# Designing a minibinder against a starvation-inducible DNA-binding protein

A phenylalanine stands out on this target's binding site, sharing a mostly helical surface with a leucine, a few acidic residues and many arginines. The target is the starvation-inducible DNA-binding protein from Propionibacteriales, and the binder is an 84-residue helical miniprotein. All structures and effects here come from a prediction model, and real binding may differ.

Target sequence: MGAHRASPLGPGSKVARFLQPMLVDLLALVLNGRQALWHLRGHQRVRFRLELLVSDAWRFADEVAARMVSLGVPADGRPSTVTTTTSVPELVAGFLTEDKTVSAVVDQVEAVLARARDAVACLAEVDPVSRGVAVDLVRRLESHRVVLVGRQPL

Starting binder: NDILDALWKIYLHLYRQAHRIGGDPVSETETDIMEKIEQKLMRAFDADEEGEDSEEIEELIAQVIELLKELRRRIARRRRRRRR

Structure prediction before any mutation:
Amino acid sequence: MGAHRASPLGPGSKVARFLQPMLVDLLALVLNGRQALWHLRGHQRVRFRLELLVSDAWRFADEVAARMVSLGVPADGRPSTVTTTTSVPELVAGFLTEDKTVSAVVDQVEAVLARARDAVACLAEVDPVSRGVAVDLVRRLESHRVVLVGRQPL
Amino acid sequence: NDILDALWKIYLHLYRQAHRIGGDPVSETETDIMEKIEQKLMRAFDADEEGEDSEEIEELIAQVIELLKELRRRIARRRRRRRR
Repeated sequence: MGAHRASPLGPGSKVARFLQPMLVDLLALVLNGRQALWHLRGHQRVRFRLELLVSDAWRFADEVAARMVSLGVPADGRPSTVTTTTSVPELVAGFLTEDKTVSAVVDQVEAVLARARDAVACLAEVDPVSRGVAVDLVRRLESHRVVLVGRQPL
Repeated sequence: NDILDALWKIYLHLYRQAHRIGGDPVSETETDIMEKIEQKLMRAFDADEEGEDSEEIEELIAQVIELLKELRRRIARRRRRRRR
């Protein structure tokens, strides 16, 4: 039983196993979302939704990093760490149609959602405060996904 | 359309204020107001791009302005309660 229980010395590192992947995936989403915004031509509705999505991704990245630091564990959002460890698919470089842009962003949101849902499931008994951050993230990303999917041309 | 762009920028500012790190959670009422603002602004942008009736766009602008005022008031009330 002792080997499976969180200890005073272990709680931060156990929580970090779920928060660090969320952090890097959120940072990847921020960068890919900005890349998409630069190359999206016209269609202000999609652009404004992407602005909100990127704003949320930044906000949650900061919240996740702040939570990790408050628990005494370092957050690692360096570009090399994001590039090598993110589960978010890379955005194809260059100009894309609106449909391809939205589809690519939805795929990125799905990757972050998968990470956040893992944290929701695993943090329930470990750290309810960190789980709450993940729950809020799931709610916001699901809302963005619904709007983005409803925006795609048929 | 310069007016619609300005209203969107004001909304983004309030949206970020409402979700500021360390602030109180956004209420269900604030969320409802935000969804209404977004829906009306999106409709107004679509109508403007399609060259639709300026009377509808003007009505949407007026509605968005009133919703933005209400949202700002609710965010301010939340901040005052927190200071206590």

The binder docks through helices 1 and 2. Each mutant is built on the current lead, meaning the best design so far, and compared with it. Replacements are always in the binder.

## 1. M42T

For M42T, predicted binding to the target is higher. On helix 2, M42 lies against the target's R45 and F48, whereas threonine hydrogen-bonds to the target's R49. Nearby, binder L12 reaches target E51, and binder F45 trades target Q44 for R45. A short side chain with a hydroxyl plausibly suits this arginine-lined spot better than a long, nonpolar one. This mutant becomes the current lead.

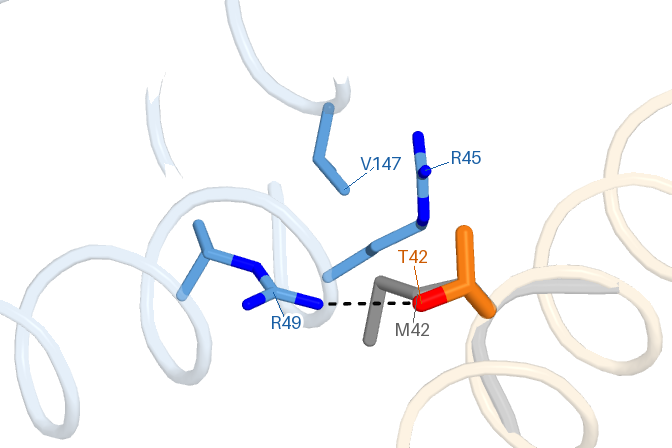
M42T beside target R45, R49 and V147, with the old side chain gray, the new one orange and target residues blue. The close-ups each come from a single predicted structure, whose polar contacts are dashed; the text follows the consensus of the predictions, so the two can differ.

## 2. Y15T

Y15T in the binder is predicted to weaken binding. This helix 1 tyrosine rests against the target's L52, D56 and R140 and hydrogen-bonds to D56, R59 and R140. Threonine makes no lasting contact, and a new hydrogen bond from binder E49 to target H43 does not compensate. Both side chains have a hydroxyl, so the likely difference is the ring, which supplies surface and reach.

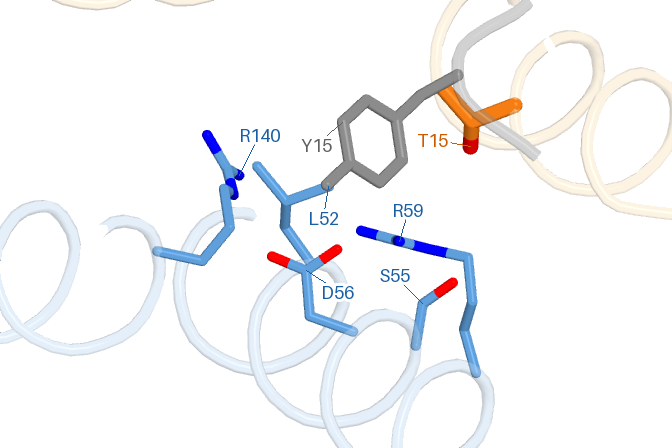
Y15T with target L52, S55, D56, R59 and R140.

## 3. Y15W/I21R/T42K

Adding Y15W/I21R/T42K should make binding much weaker. Tryptophan covers the target's L52, S55, D56 and R59 but makes none of tyrosine's hydrogen bonds. K42 gives up the bond to target R49 and leans on V147, bringing positive charge into an arginine-rich area.

In the loop, R21 turns a glancing contact with target D62 into a salt bridge, and binder E35 pairs with target R140. However, binder E38 and D46 lose their bridges to target R49 and R151. The losses apparently outweigh the gains, though no single replacement can be blamed.

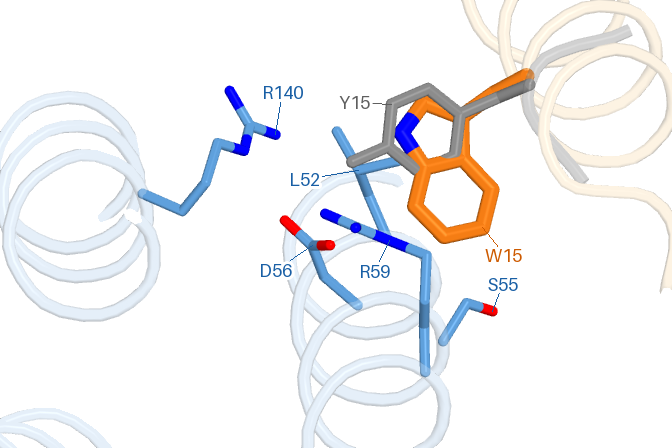
Y15W with target L52, S55, D56, R59 and R140.

## 4. Y11K/I21N/D46E

For Y11K/I21N/D46E, expected binding is much lower. The model cannot place this mutant reliably, so only the old contacts can guide us. Y11 on helix 1 sits against target L52, I21 grazes target D62, and D46 on helix 2 forms salt bridges with target R45 and R151. Putting a charge beside the leucine or lengthening the acid could each do harm, but their effects cannot be separated.

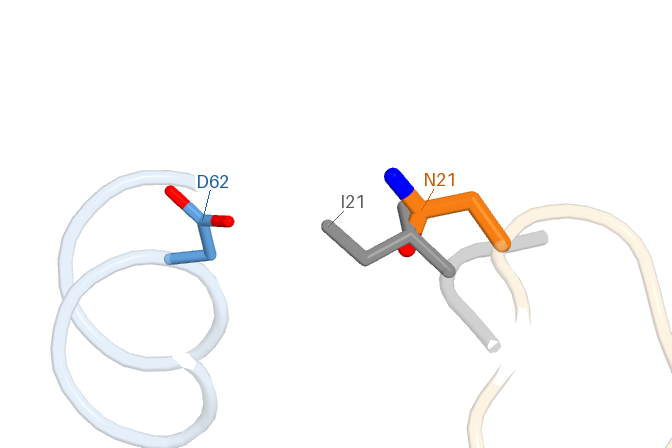
I21N with target D62.

## 5. Y11M/Y15M/R16E

Y11M/Y15M/R16E is predicted to weaken binding sharply. All three sit on helix 1. M11 only brushes the target's L52, and M15 keeps L52 but loses tyrosine's contacts with D56, R59 and R140. Reversing the charge at position 16 removes a salt bridge to target E51 and leaves no stable contact. Methionine offers nonpolar surface, but it cannot stand in for a hydroxyl.

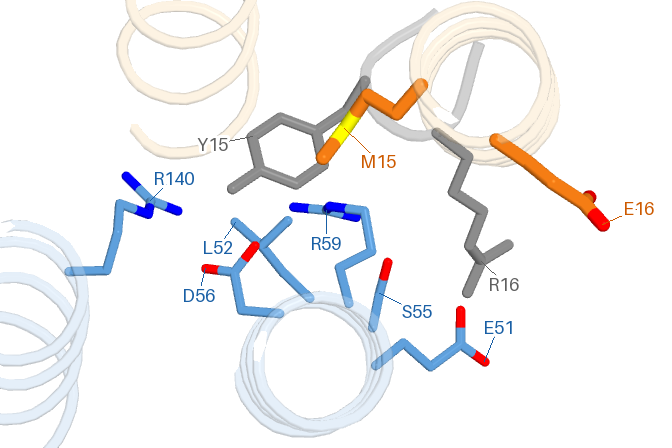
Y15M and R16E with target E51, L52, S55, D56, R59 and R140.

## 6. K9Y/Y15D

Adding K9Y/Y15D should make binding weaker. On helix 1, K9 touches the target's F48, while Y9 finds no consistent partner. D15 loses the tyrosine's interactions and places a negative charge close to target D56. An acid might look attractive with target R59 and R140 nearby, but here it probably meets repulsion.

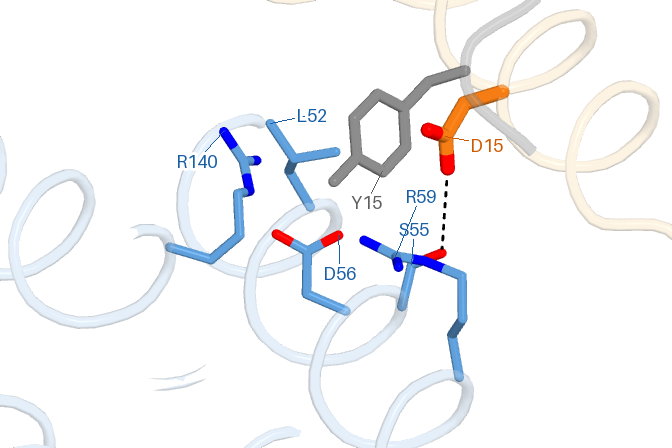
Y15D with target L52, S55, D56, R59 and R140.

## 7. R16Q/E38Q

For R16Q/E38Q, modelled binding is much lower. Q16 exchanges the salt bridge to target E51 for a hydrogen bond to S55. On helix 2, Q38 still lies against target L52 but loses the bridges to R49 and R140. Binder Y15 also drops its hydrogen bond to target R59. Glutamine is nearly the same shape as glutamate, so lost charge pairing is a reasonable explanation, although either position could be responsible.

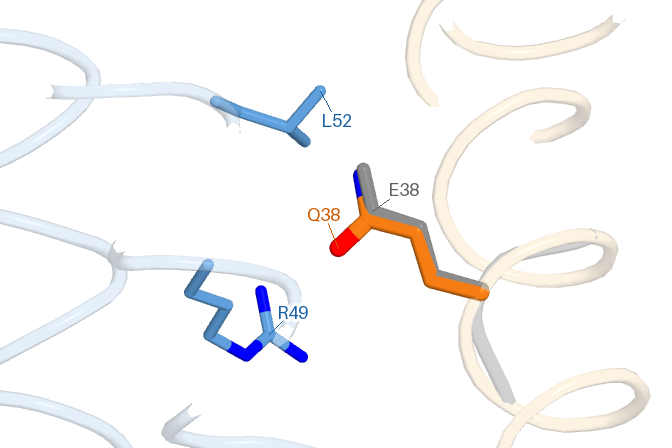
E38Q with target R49 and L52.

## 8. D5S/Y15R/E38P

D5S/Y15R/E38P is expected to weaken binding greatly. No dependable docked arrangement emerges. In the current lead, D5 on helix 1 touches target Q44 and F48, while Y15 and E38 both engage target L52 and R140. Arginine at 15 would face the target's own arginines, and proline at 38 removes a charge and may distort helix 2. These remain chemical guesses.

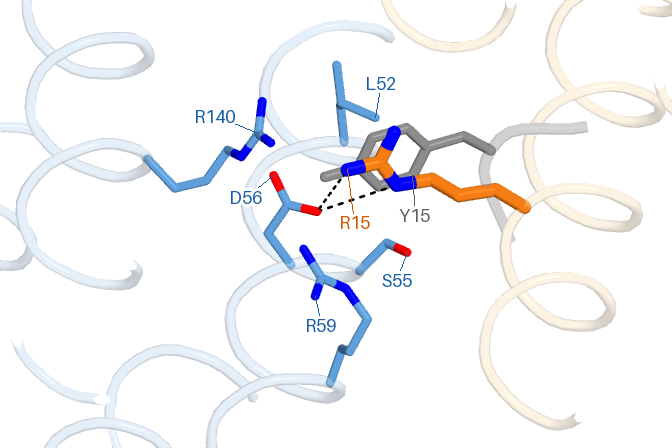
Y15R with target L52, S55, D56, R59 and R140.

## 9. W8A/E35A

Adding W8A/E35A should make binding tighter. On helix 1, alanine still touches the target's F48, as tryptophan does. Binder Y11 and L41 now reach that ring too, and binder N1 gains a backbone hydrogen bond to target Q44. Position 35, on helix 2, has no persistent contact in either form.

Removing the bulky tryptophan may let neighboring side chains close around F48, though W8A is not tested alone. Both replacements carry forward in the new lead.

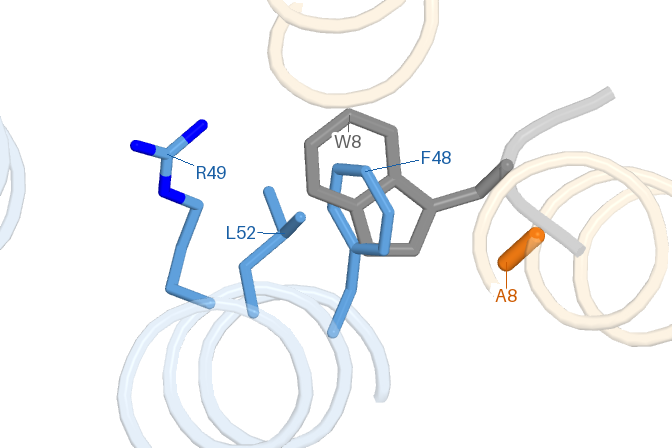
W8A with target F48, R49 and L52.

## 10. D5E/Q17F/F45L

For D5E/Q17F/F45L, predicted binding is higher. Position 5 goes from hydrogen-bonding with target Q44 to resting against it, and position 17 on helix 1 stays off the interface. On helix 2, L45 keeps phenylalanine's partners, the target's Q44, R45 and F48.

Binder L12 now meets target F48 and binder T42 settles against target R49, while the N1 hydrogen bond disappears. The smaller leucine may allow a closer fit, but the credit belongs to the set, which becomes the current lead.

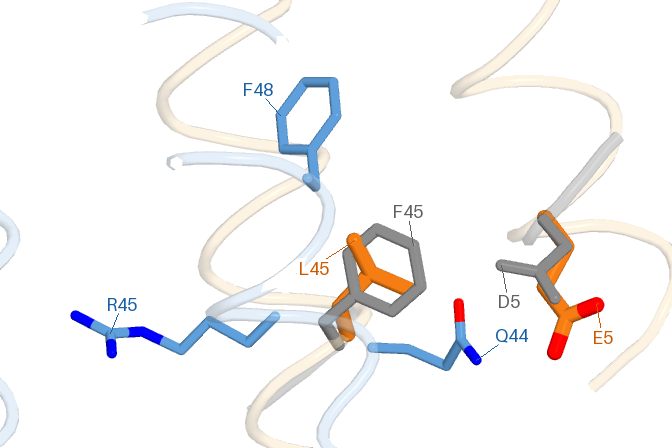
F45L and D5E with target Q44, R45 and F48.

## 11. R73A/R84Q

R73A/R84Q is predicted to leave binding about as it is. Position 73 on helix 3 and position 84 at the tail have no regular contact with the target before or after. Removing these positive charges seems to matter little, even against an arginine-rich site, and the lead stays.

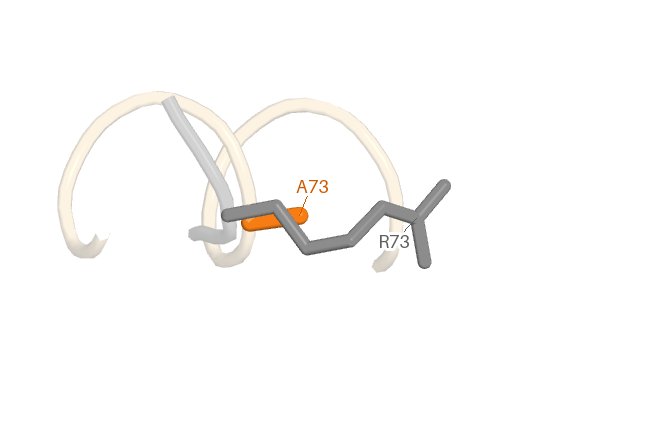
R73A, with no target residue close enough to draw.

## 12. T31L

Adding T31L should make binding essentially no different. Position 31 belongs to helix 2, but neither threonine nor leucine engages the target. Extra nonpolar surface presumably needs something to bury itself against, and the replacement is not kept.

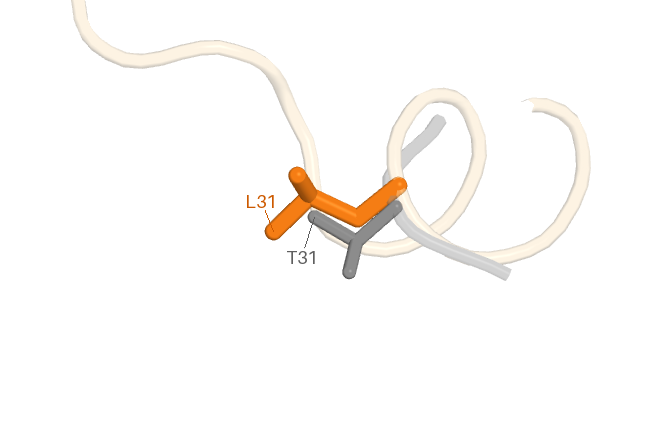
T31L, with no target residue close enough to draw.

## 13. E38Q/D46A/E49D

For E38Q/D46A/E49D, computed binding is lower. Along helix 2, Q38 and A46 still touch target L52 and R45, respectively, but lose their salt bridges to R140 and R151. Binder Y15 again loses its bond to target R59.

D49 looks locally favorable: it keeps target H43, adds Q44, hydrogen-bonds to the backbone of Q44 and R45, and avoids the like charge of target E98. Any benefit seems too small to offset the neutralized acids.

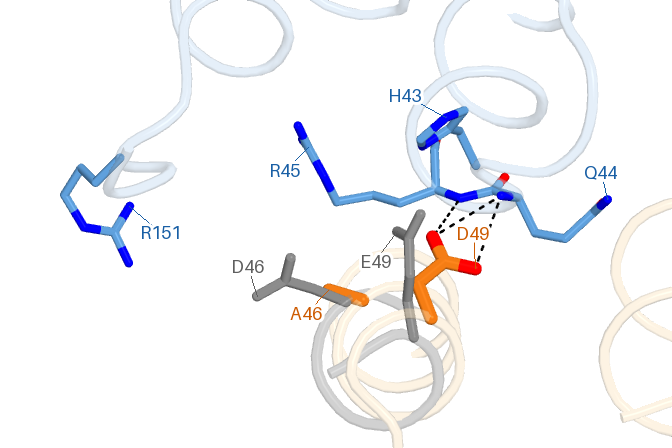
E49D and D46A with target H43, Q44, R45 and R151.

## 14. R16Y/T42D/E50N

R16Y/T42D/E50N is predicted to weaken binding. D42 keeps threonine's contact with target R45 and R49 and forms salt bridges to both. Y16, however, loses arginine's bridge to target E51 and hydrogen bond to S55, while also relieving a like-charge approach to R34. On helix 2, N50 gives up a bridge to target R151 and merely skims L154. The losses probably dominate, which leaves the value of T42D alone unresolved.

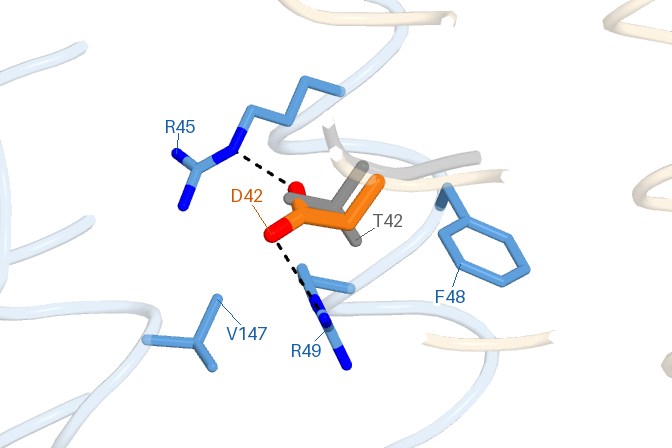
T42D with target R45, F48, R49 and V147.

## 15. S54Q

Adding S54Q should leave binding roughly unchanged. Serine and glutamine both stay clear of the target at this helix 3 position, so the longer polar side chain likely just faces solvent. The current lead is retained.

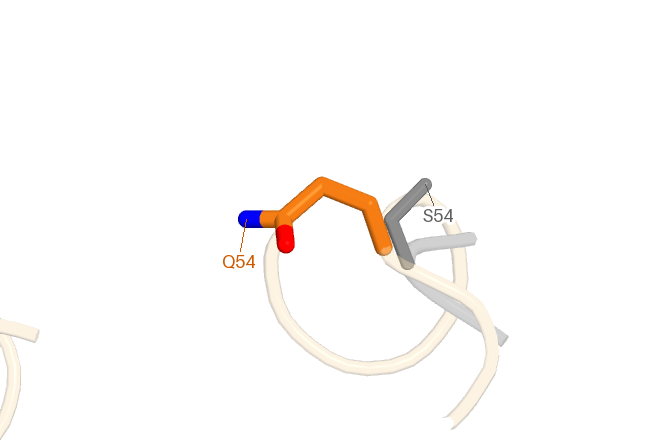
S54Q, with no target residue close enough to draw.

## 16. L45I

For L45I, expected binding is lower. Isoleucine touches the same target residues as leucine: Q44, R45 and F48. Elsewhere, binder E5 loses target Q44, and binder E49 moves away from the like charge of target E98. The contacts do not clearly explain the drop. Isoleucine branches closer to the backbone, which may fit this spot less well or be less comfortable in a helix.

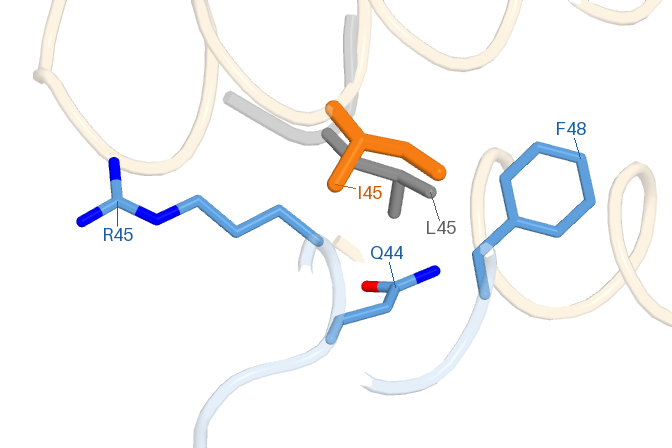
L45I with target Q44, R45 and F48.

## What this target wants from a binder

The best design is mutant 10, which carries D5E/W8A/Q17F/E35A/M42T/F45L. It has a confidently modelled interface and is predicted to bind far better than the starting binder.

Final binder: NDILEALAKIYLHLYRFAHRIGGDPVSETETDIMAKIEQKLTRALDADEEGEDSEEIEELIAQVIELLKELRRRIARRRRRRRR

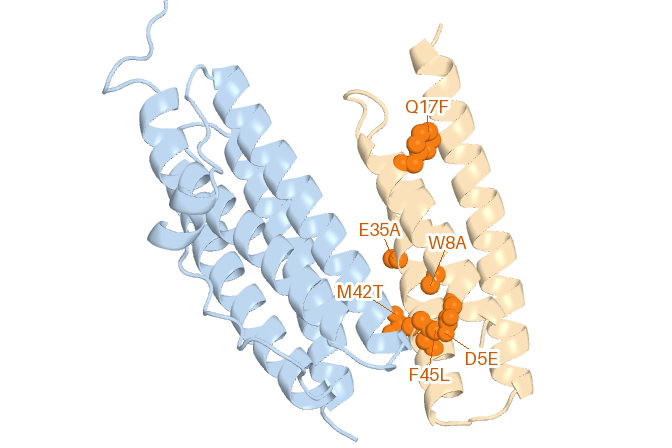
The final complex, with the target pale blue, the binder pale orange and side chains that differ from the start as orange spheres.

The predictions favor a close nonpolar fit around the target's F48 and L52. Binder A8, Y11, L12, L41 and L45 surround F48, while Y11, L12, Y15 and E38 cover L52. Position 8 can be small, and position 45 prefers leucine to isoleucine.

They also favor tyrosine at binder position 15, where it combines a ring with hydrogen bonds to target D56, R59 and R140. Every mutant that replaces it fares worse, although only threonine is tested alone. At position 42, threonine is preferred to methionine and offers a hydrogen bond to target R49.

Around that center, the favored pattern is complementary charge: binder R16 opposite target E51, E38 opposite R140, and D46 and E50 opposite R151. This evidence comes from combined replacements, so the individual contributions are uncertain.

The predictions argue against neutralizing those charges, placing an acid beside target D56, or giving up established hydrogen bonds for extra bulk. The replacements tried at binder positions 31, 54, 73 and 84, away from the interface, make little predicted difference.